Designing a minibinder against dihydrofolate reductase

The target is dihydrofolate reductase from Actinomycetaceae, the enzyme that reduces dihydrofolate to tetrahydrofolate. The site is a surface of strands and loops, mostly near the end of the chain, where nonpolar side chains lie among several arginines.

Target sequence: MLGMIWAQGHERAIGRGGAMAWHLPEDMRFFRRMTTGHPVIMGRRTWESLDERYRPLPGRTNIVLTRDESFSSDDALVARSLDKAIALGEEAAGEGLVWIVGGAQLYEAAMKKADGVVVTDIDIDVPDADAFAPAIPFNWEPVGTEPFRGWHVAENGMRFRVSAYRRRRSGFVPGDLAAALSELPL

Starting binder, 90 residues: DKPFEIVTFSTFKEFLLYYYKKLLKPRYTKEEIEEILETIIEMKKNGKSINRILMVANLYLWMSPHKKYSVDLFFDKEKGLFVVEFFKKR

Computed backbone of the complex, before any changes:
Amino acid sequence: MLGMIWAQGHERAIGRGGAMAWHLPEDMRFFRRMTTGHPVIMGRRTWESLDERYRPLPGRTNIVLTRDESFSSDDALVARSLDKAIALGEEAAGEGLVWIVGGAQLYEAAMKKADGVVVTDIDIDVPDADAFAPAIPFNWEPVGTEPFRGWHVAENGMRFRVSAYRRRRSGFVPGDLAAALSELPL
Amino acid sequence: DKPFEIVTFSTFKEFLLYYYKKLLKPRYTKEEIEEILETIIEMKKNGKSINRILMVANLYLWMSPHKKYSVDLFFDKEKGLFVVEFFKKR
């Protein structure tokens, strides 16, 4: 199964000036809990944006998609096409989930191949945003949200919620959204 | 935040008519609305809980958000009412 996961502000903004436009530790923990134990596929710029302490993302097979033939890493698998990146991910996952984790061009390119998505919506404006998540296709079905209604309120006062959508009849299961947001240890 | 408008309905049918006319029509084409309503009606026929149905109905509003406000849908179990709450966006 191929999933995509991202966080967005209003108007589907995911970045500004090559960086995330917010600080939301609760979403960073959610991302880690949803993706740990699964292969992750990312673009070169997303790979380079990772804090060195978390590059490669621990407990995950990291796959970097780039057409730059000079790029290599001892800490990640490298793919030159989306199909190869997915094949490497599926080999590592077996029957499990493979996650696409950004950036914007990769989410756009992979939408036709993805079985589902998990989205964190953050209730903020992102002025001068220059990177955006794709719109969820209307013919996909909603499968879950946490909280059930309204918003979580983060410690810093930011409001956010997580939701999952799947391609019809894909059988995509996003995992336990509530458990991944829980403050209890896993 | 507090809602600036609240609308309630005592039956699923009354709620679904409001949902179609006021919430889906501004957001979706006729063909898209038909698919959404078919999904919701099928969930009802398959015995899905009211809360599960309203969660899915609410997510369809998130997929095509209004520019000025957001909407939350829920069932008030104590009053036996379907509730539509409107919130201003920041």

Every structure here is computed, and every change in binding is a prediction rather than a measurement.

In the starting design, binder helix 3 lays M55, V56, L59 and Y60 across the target strand that runs from P142 to T145. Binder Y28, in a loop, joins E32 and E35 of helix 2 around target F138, while binder strand 2 meets the target loop bearing R149 and G150. Each mutant is made from the best design so far, called the working design, and compared with it.

1. The mutation W62K leaves predicted binding about the same. The tryptophan, on binder helix 3, rests against target D121 and R161. Lysine keeps the R161 contact, loses D121 and brings a positive charge close to that arginine. The indole ring thus appears dispensable in this setting, but replacing it offers no advantage, and W62 stays.

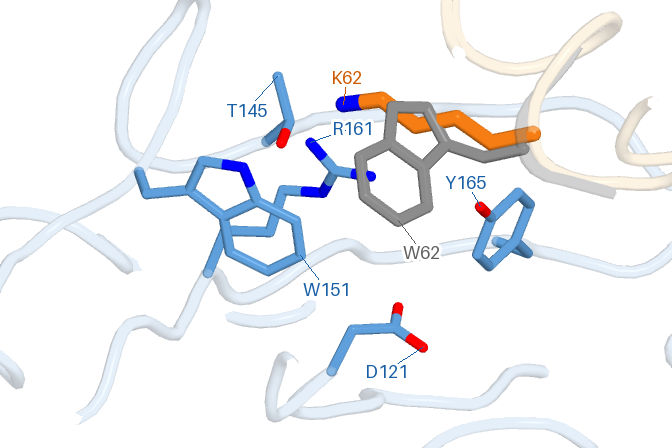
W62K beside target D121, T145 and R161, with the old side chain in gray, the new one in orange and target residues in blue. Dashes in these pictures mark polar contacts in a single prediction; the text goes by what most predictions agree on, which may be fewer bonds.

2. The mutant E32K ranks far worse. The glutamate on helix 2 lies against target F138, whereas the lysine mutant cannot be placed reliably on the target. Reversing the charge may be costly near so many target arginines, but there are no dependable new contacts to support that inference. E32 is retained.

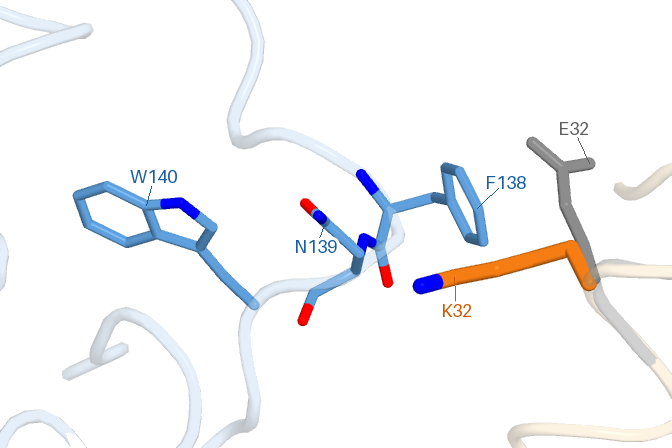
E32K, overlaid on the earlier design's pose, with target F138, N139 and W140.

3. Together, E85A and R90E are predicted to impair binding. Binder E85, on strand 3, has no consistent partner, and the terminal R90 sits near the like charge of target R159. A glutamate at 90 might be expected to relieve repulsion, yet the mutant's position on the target becomes uncertain. Neither mutation can be blamed separately, and both are dropped.

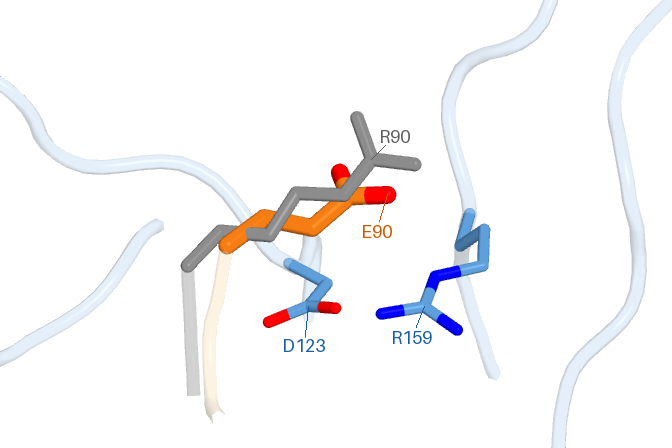
R90E with target D123 and R159.

4. With T39D, the ranking is essentially unchanged. On helix 2, the threonine's hydrogen bond to target R168 becomes a salt bridge, while binder I36 gains contact with target F138 and binder M63 with target P142. A charged pair must give up favorable interactions with water, which may cancel the gain. The working design keeps T39.

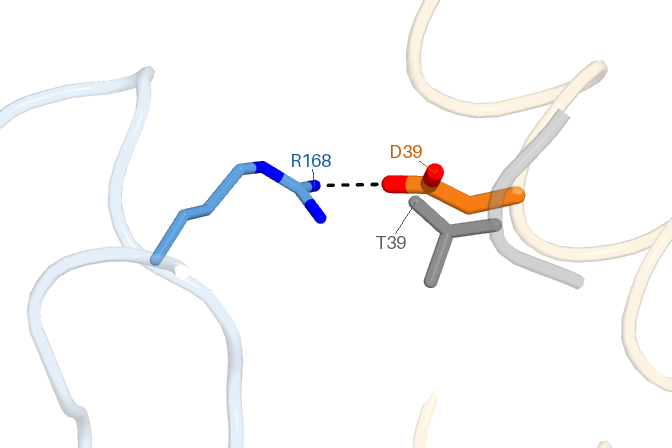
T39D next to target R168.

5. The double mutant E32Y and R90Q ranks about level with the working design. Tyrosine lies against target F138 as glutamate did, although binder M63 loses its contact with that ring. Glutamine removes the like charge near target R159 but only grazes target H10, D123 and D125. Unless the mutations offset each other, position 32 does not need a negative charge, which suggests that the trouble with E32K lies in the lysine. Neither mutation is kept.

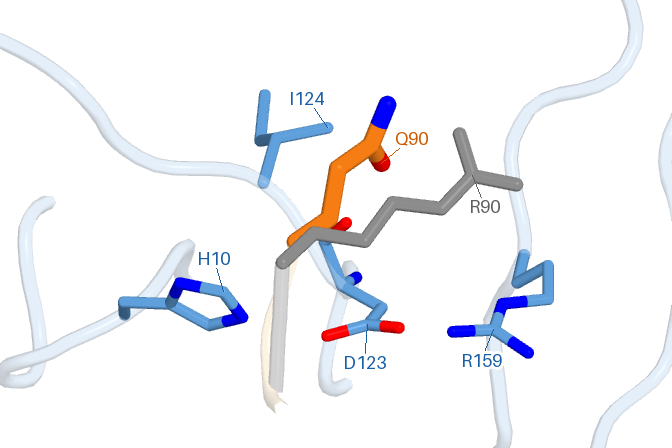
R90Q among target H10, D123, I124 and R159.

6. F74Y makes no appreciable difference to predicted binding. Either ring on binder strand 2 leans on target R149, and in the mutant binder D72 also forms a salt bridge to that arginine. The aromatic face common to both residues probably does the useful work, since the added hydroxyl finds no hydrogen bond to the target. F74 remains.

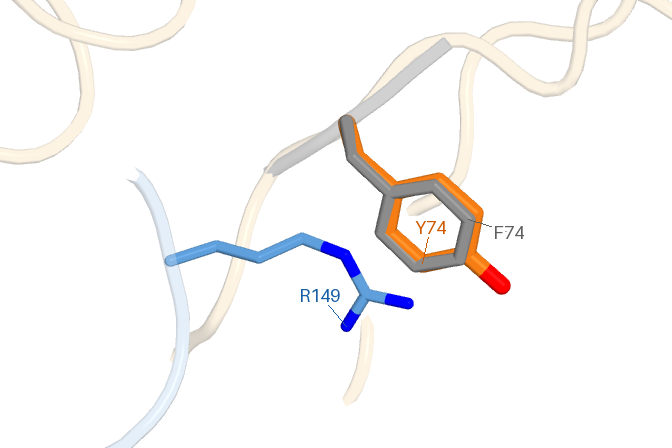
F74Y alongside target R149.

7. The pair L59M and D72E ranks far better. On helix 3, methionine keeps the leucine's contacts with target P142, T145 and Y165 and also reaches G144. Glycine has no side chain, so a flexible, unbranched methionine may settle over it more closely than leucine can. On strand 2, glutamate preserves the aspartate's hydrogen bond to the backbone of target G150 but gives up the salt bridge to target R161. Closer packing is a plausible explanation, though the credit cannot be divided between the mutations. Both enter the working design.

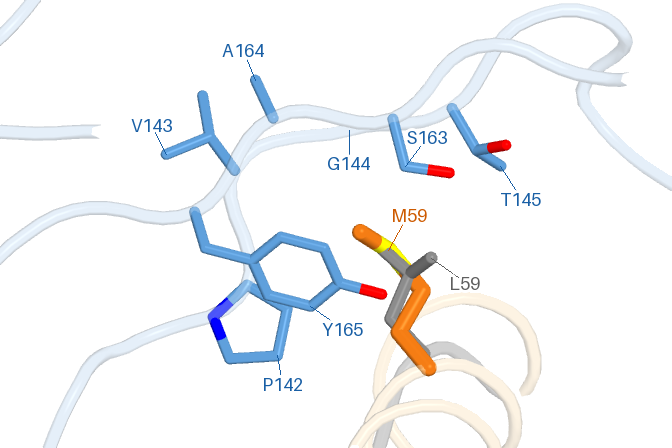
L59M with target P142 through T145 and S163 through Y165.

8. E35Y is predicted to improve binding. The glutamate on helix 2 touches only target F138. Tyrosine covers both F138 and N139, and forms hydrogen bonds to the backbone of N139 and to target R168. Elsewhere, binder T39 and Y60 lose their hydrogen bonds to R168, and the backbone of binder R90 gains one to target D123. A ring with a polar tip seems well suited to a spot where an aromatic side chain adjoins hydrogen-bonding groups. Y35 is carried forward.

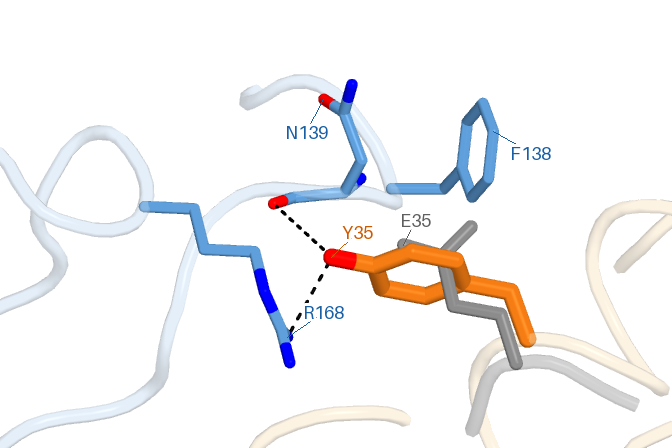
E35Y with target F138, N139 and R168.

9. The mutant K89R ranks much the same as the working design. In the binder's terminal loop, lysine rests on target H10. Arginine keeps that contact and adds a hydrogen bond to H10 and a salt bridge to target E11. However, binder K67 loses touch with E11, and binder R90 loses its backbone hydrogen bond to target D123. The gains and losses may simply balance, and K89 stays.

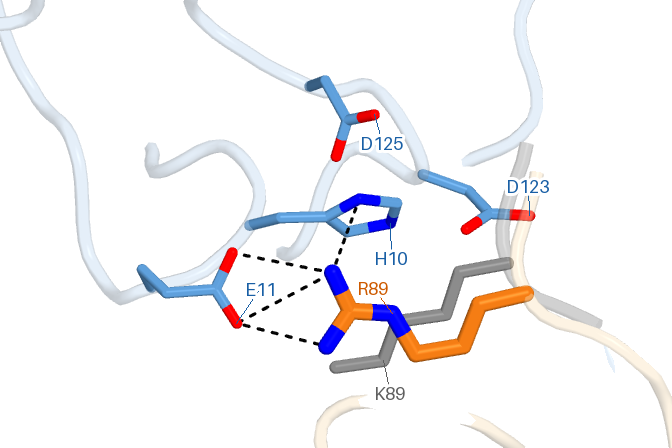
K89R near target H10, E11, D123 and D125.

10. Predicted binding holds steady with N51D. Asparagine and aspartate are nearly identical in shape, and both sit against target F148 from helix 3, so the contact seems to depend little on charge. The hydrogen bond from binder R90 to target D123 again disappears without evident cost. The mutation is not adopted.

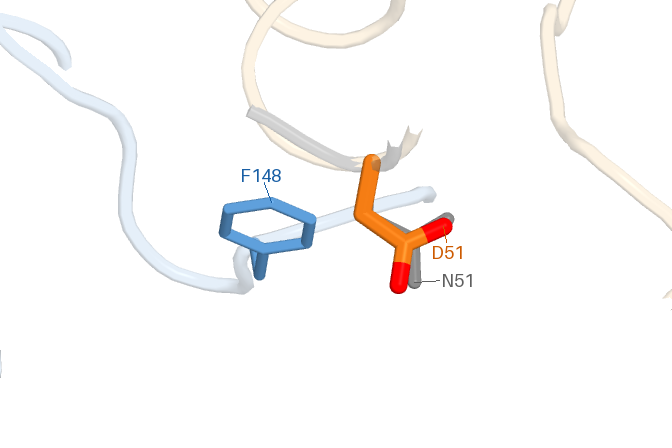
N51D beside target F148.

11. Y35H ranks worse. Histidine still contacts target F138 and N139 but makes neither of the tyrosine's hydrogen bonds, to the N139 backbone or to target R168. Binder R90 also loses hydrogen bonds to target D123 and G157. Since glutamate and histidine both touch F138 and both rank below tyrosine, the reach of the tyrosine hydroxyl is probably what sets it apart. The working design keeps Y35.

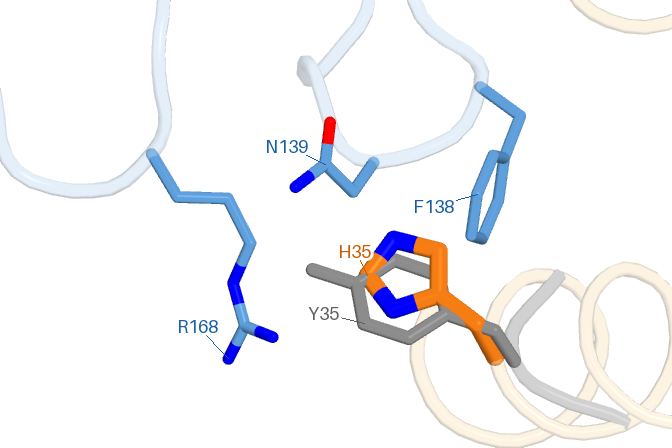
Y35H with target F138, N139 and R168.

12. The mutation Y28M is predicted to impair binding. From its binder loop, tyrosine meets target F138, whereas methionine makes no lasting contact. Binder E31 now touches F138 and the backbone of binder M59 bonds to target Y165, while binder R90 loses its hydrogen bond to target D123. The new contacts apparently cannot replace the packing of one aromatic ring on another, and Y28 is retained.

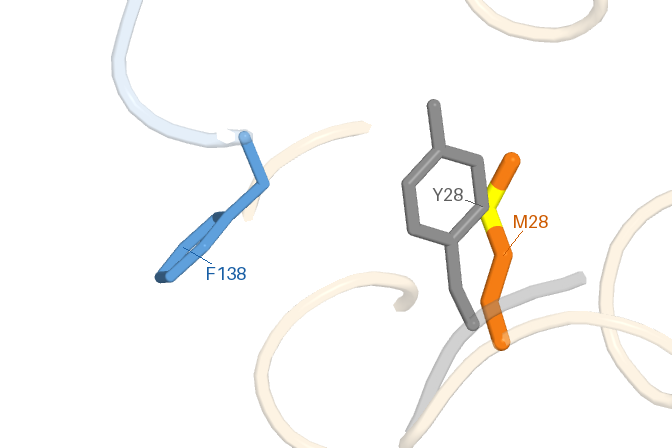
Y28M near target F138.

13. Combining M59L with W62R gives a mutant that ranks worse. Leucine here touches the same target residues as methionine, including G144, so reaching that glycine is not unique to methionine. At binder position 62, tryptophan lies on target T145 and R161 in the working design. Arginine forms hydrogen bonds to target T145 and S163, but sets its positive charge against R161. Binder E85 gains a salt bridge to target R149, while binder K89 and R90 lose contact with target H10 and D123, respectively. Either mutation could be responsible, and neither is kept.

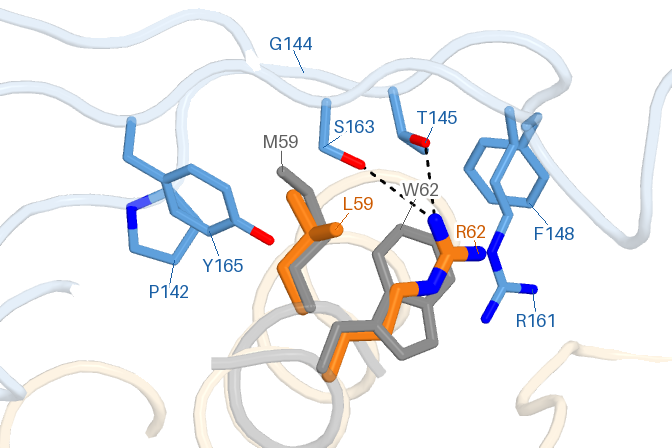
M59L and W62R with target P142, G144, T145, R161, S163 and Y165.

14. M55W together with R90D ranks far worse. On helix 3, methionine fits against target G144, T145 and F148. Tryptophan reaches P142 and V143 as well, but its binder neighbors let go: N51 leaves target F148, V56 leaves target P142, and R52 loses its hydrogen bond to the backbone of target V143. The bulky ring may be propping the helix away from the strand. Aspartate at 90 gains a salt bridge to target R159, but lacks the arginine's hydrogen bonds and lies near the like charge of target D123. The two effects cannot be separated, and both mutations are discarded.

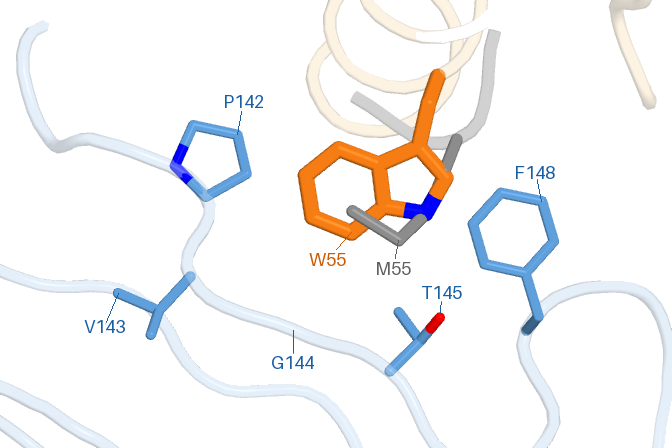
M55W with target P142 through T145 and F148.

15. On its own, W62R is predicted to impair binding. Arginine exchanges the tryptophan's packing on target T145 for a hydrogen bond and again lies against target R161. Binder E85 gains its salt bridge to target R149, but binder Y28, K67 and K89 lose their contacts with target F138, E11 and H10, respectively. Repulsion alone is an incomplete explanation, because lysine is tolerated here in the starting design. The shape of arginine may matter, or the absence of binder D72, which in that design pairs with R161. W62R could also account for mutant 13, leaving the separate value of M59 unsettled. W62 stays.

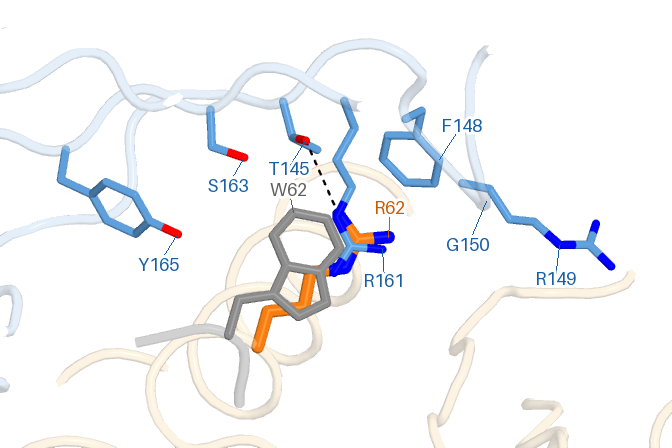
W62R among target T145, F148, R149, R161 and S163.

The best design carries E35Y, L59M and D72E. It ranks far better than the start, and its interface is predicted with confidence.

Final sequence: DKPFEIVTFSTFKEFLLYYYKKLLKPRYTKEEIEYILETIIEMKKNGKSINRILMVANMYLWMSPHKKYSVELFFDKEKGLFVVEFFKKR

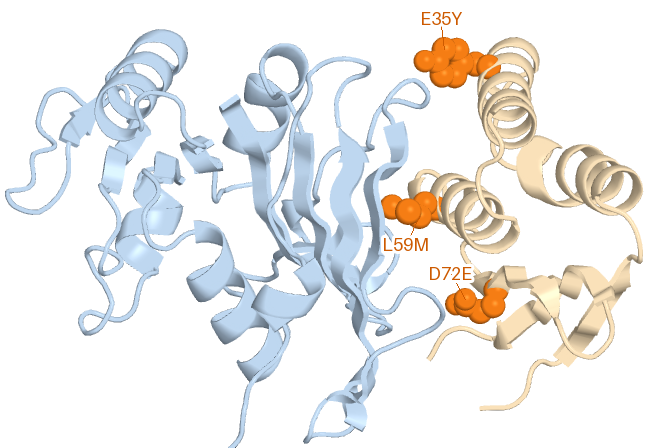
The final complex, with the target in pale blue, the binder in pale orange and the side chains changed by E35Y, L59M and D72E as orange spheres.

The predictions favor a binder that surrounds target F138 and lays a closely fitting, largely nonpolar helix along target P142 to T145. Around F138, they favor tyrosine at binder position 28 for packing, and tyrosine at 35 for both packing and hydrogen bonds to target N139 and R168. On the helix, binder M55, V56, M59, Y60, W62 and M63 supply the packing. M59 is favored in combination with E72, which, like binder R52, forms a hydrogen bond to the target backbone. Either phenylalanine or tyrosine serves at 74, and either asparagine or aspartate at 51.

The predictions disfavor methionine at 28, lysine at 32, histidine at 35 and arginine at 62. Tryptophan at 55 and an acidic residue at 90 are also suspect, though they appear only in double mutants. Added salt bridges are no sure route to better predicted binding on this arginine-rich surface, so a new contact is best judged together with what its neighbors lose.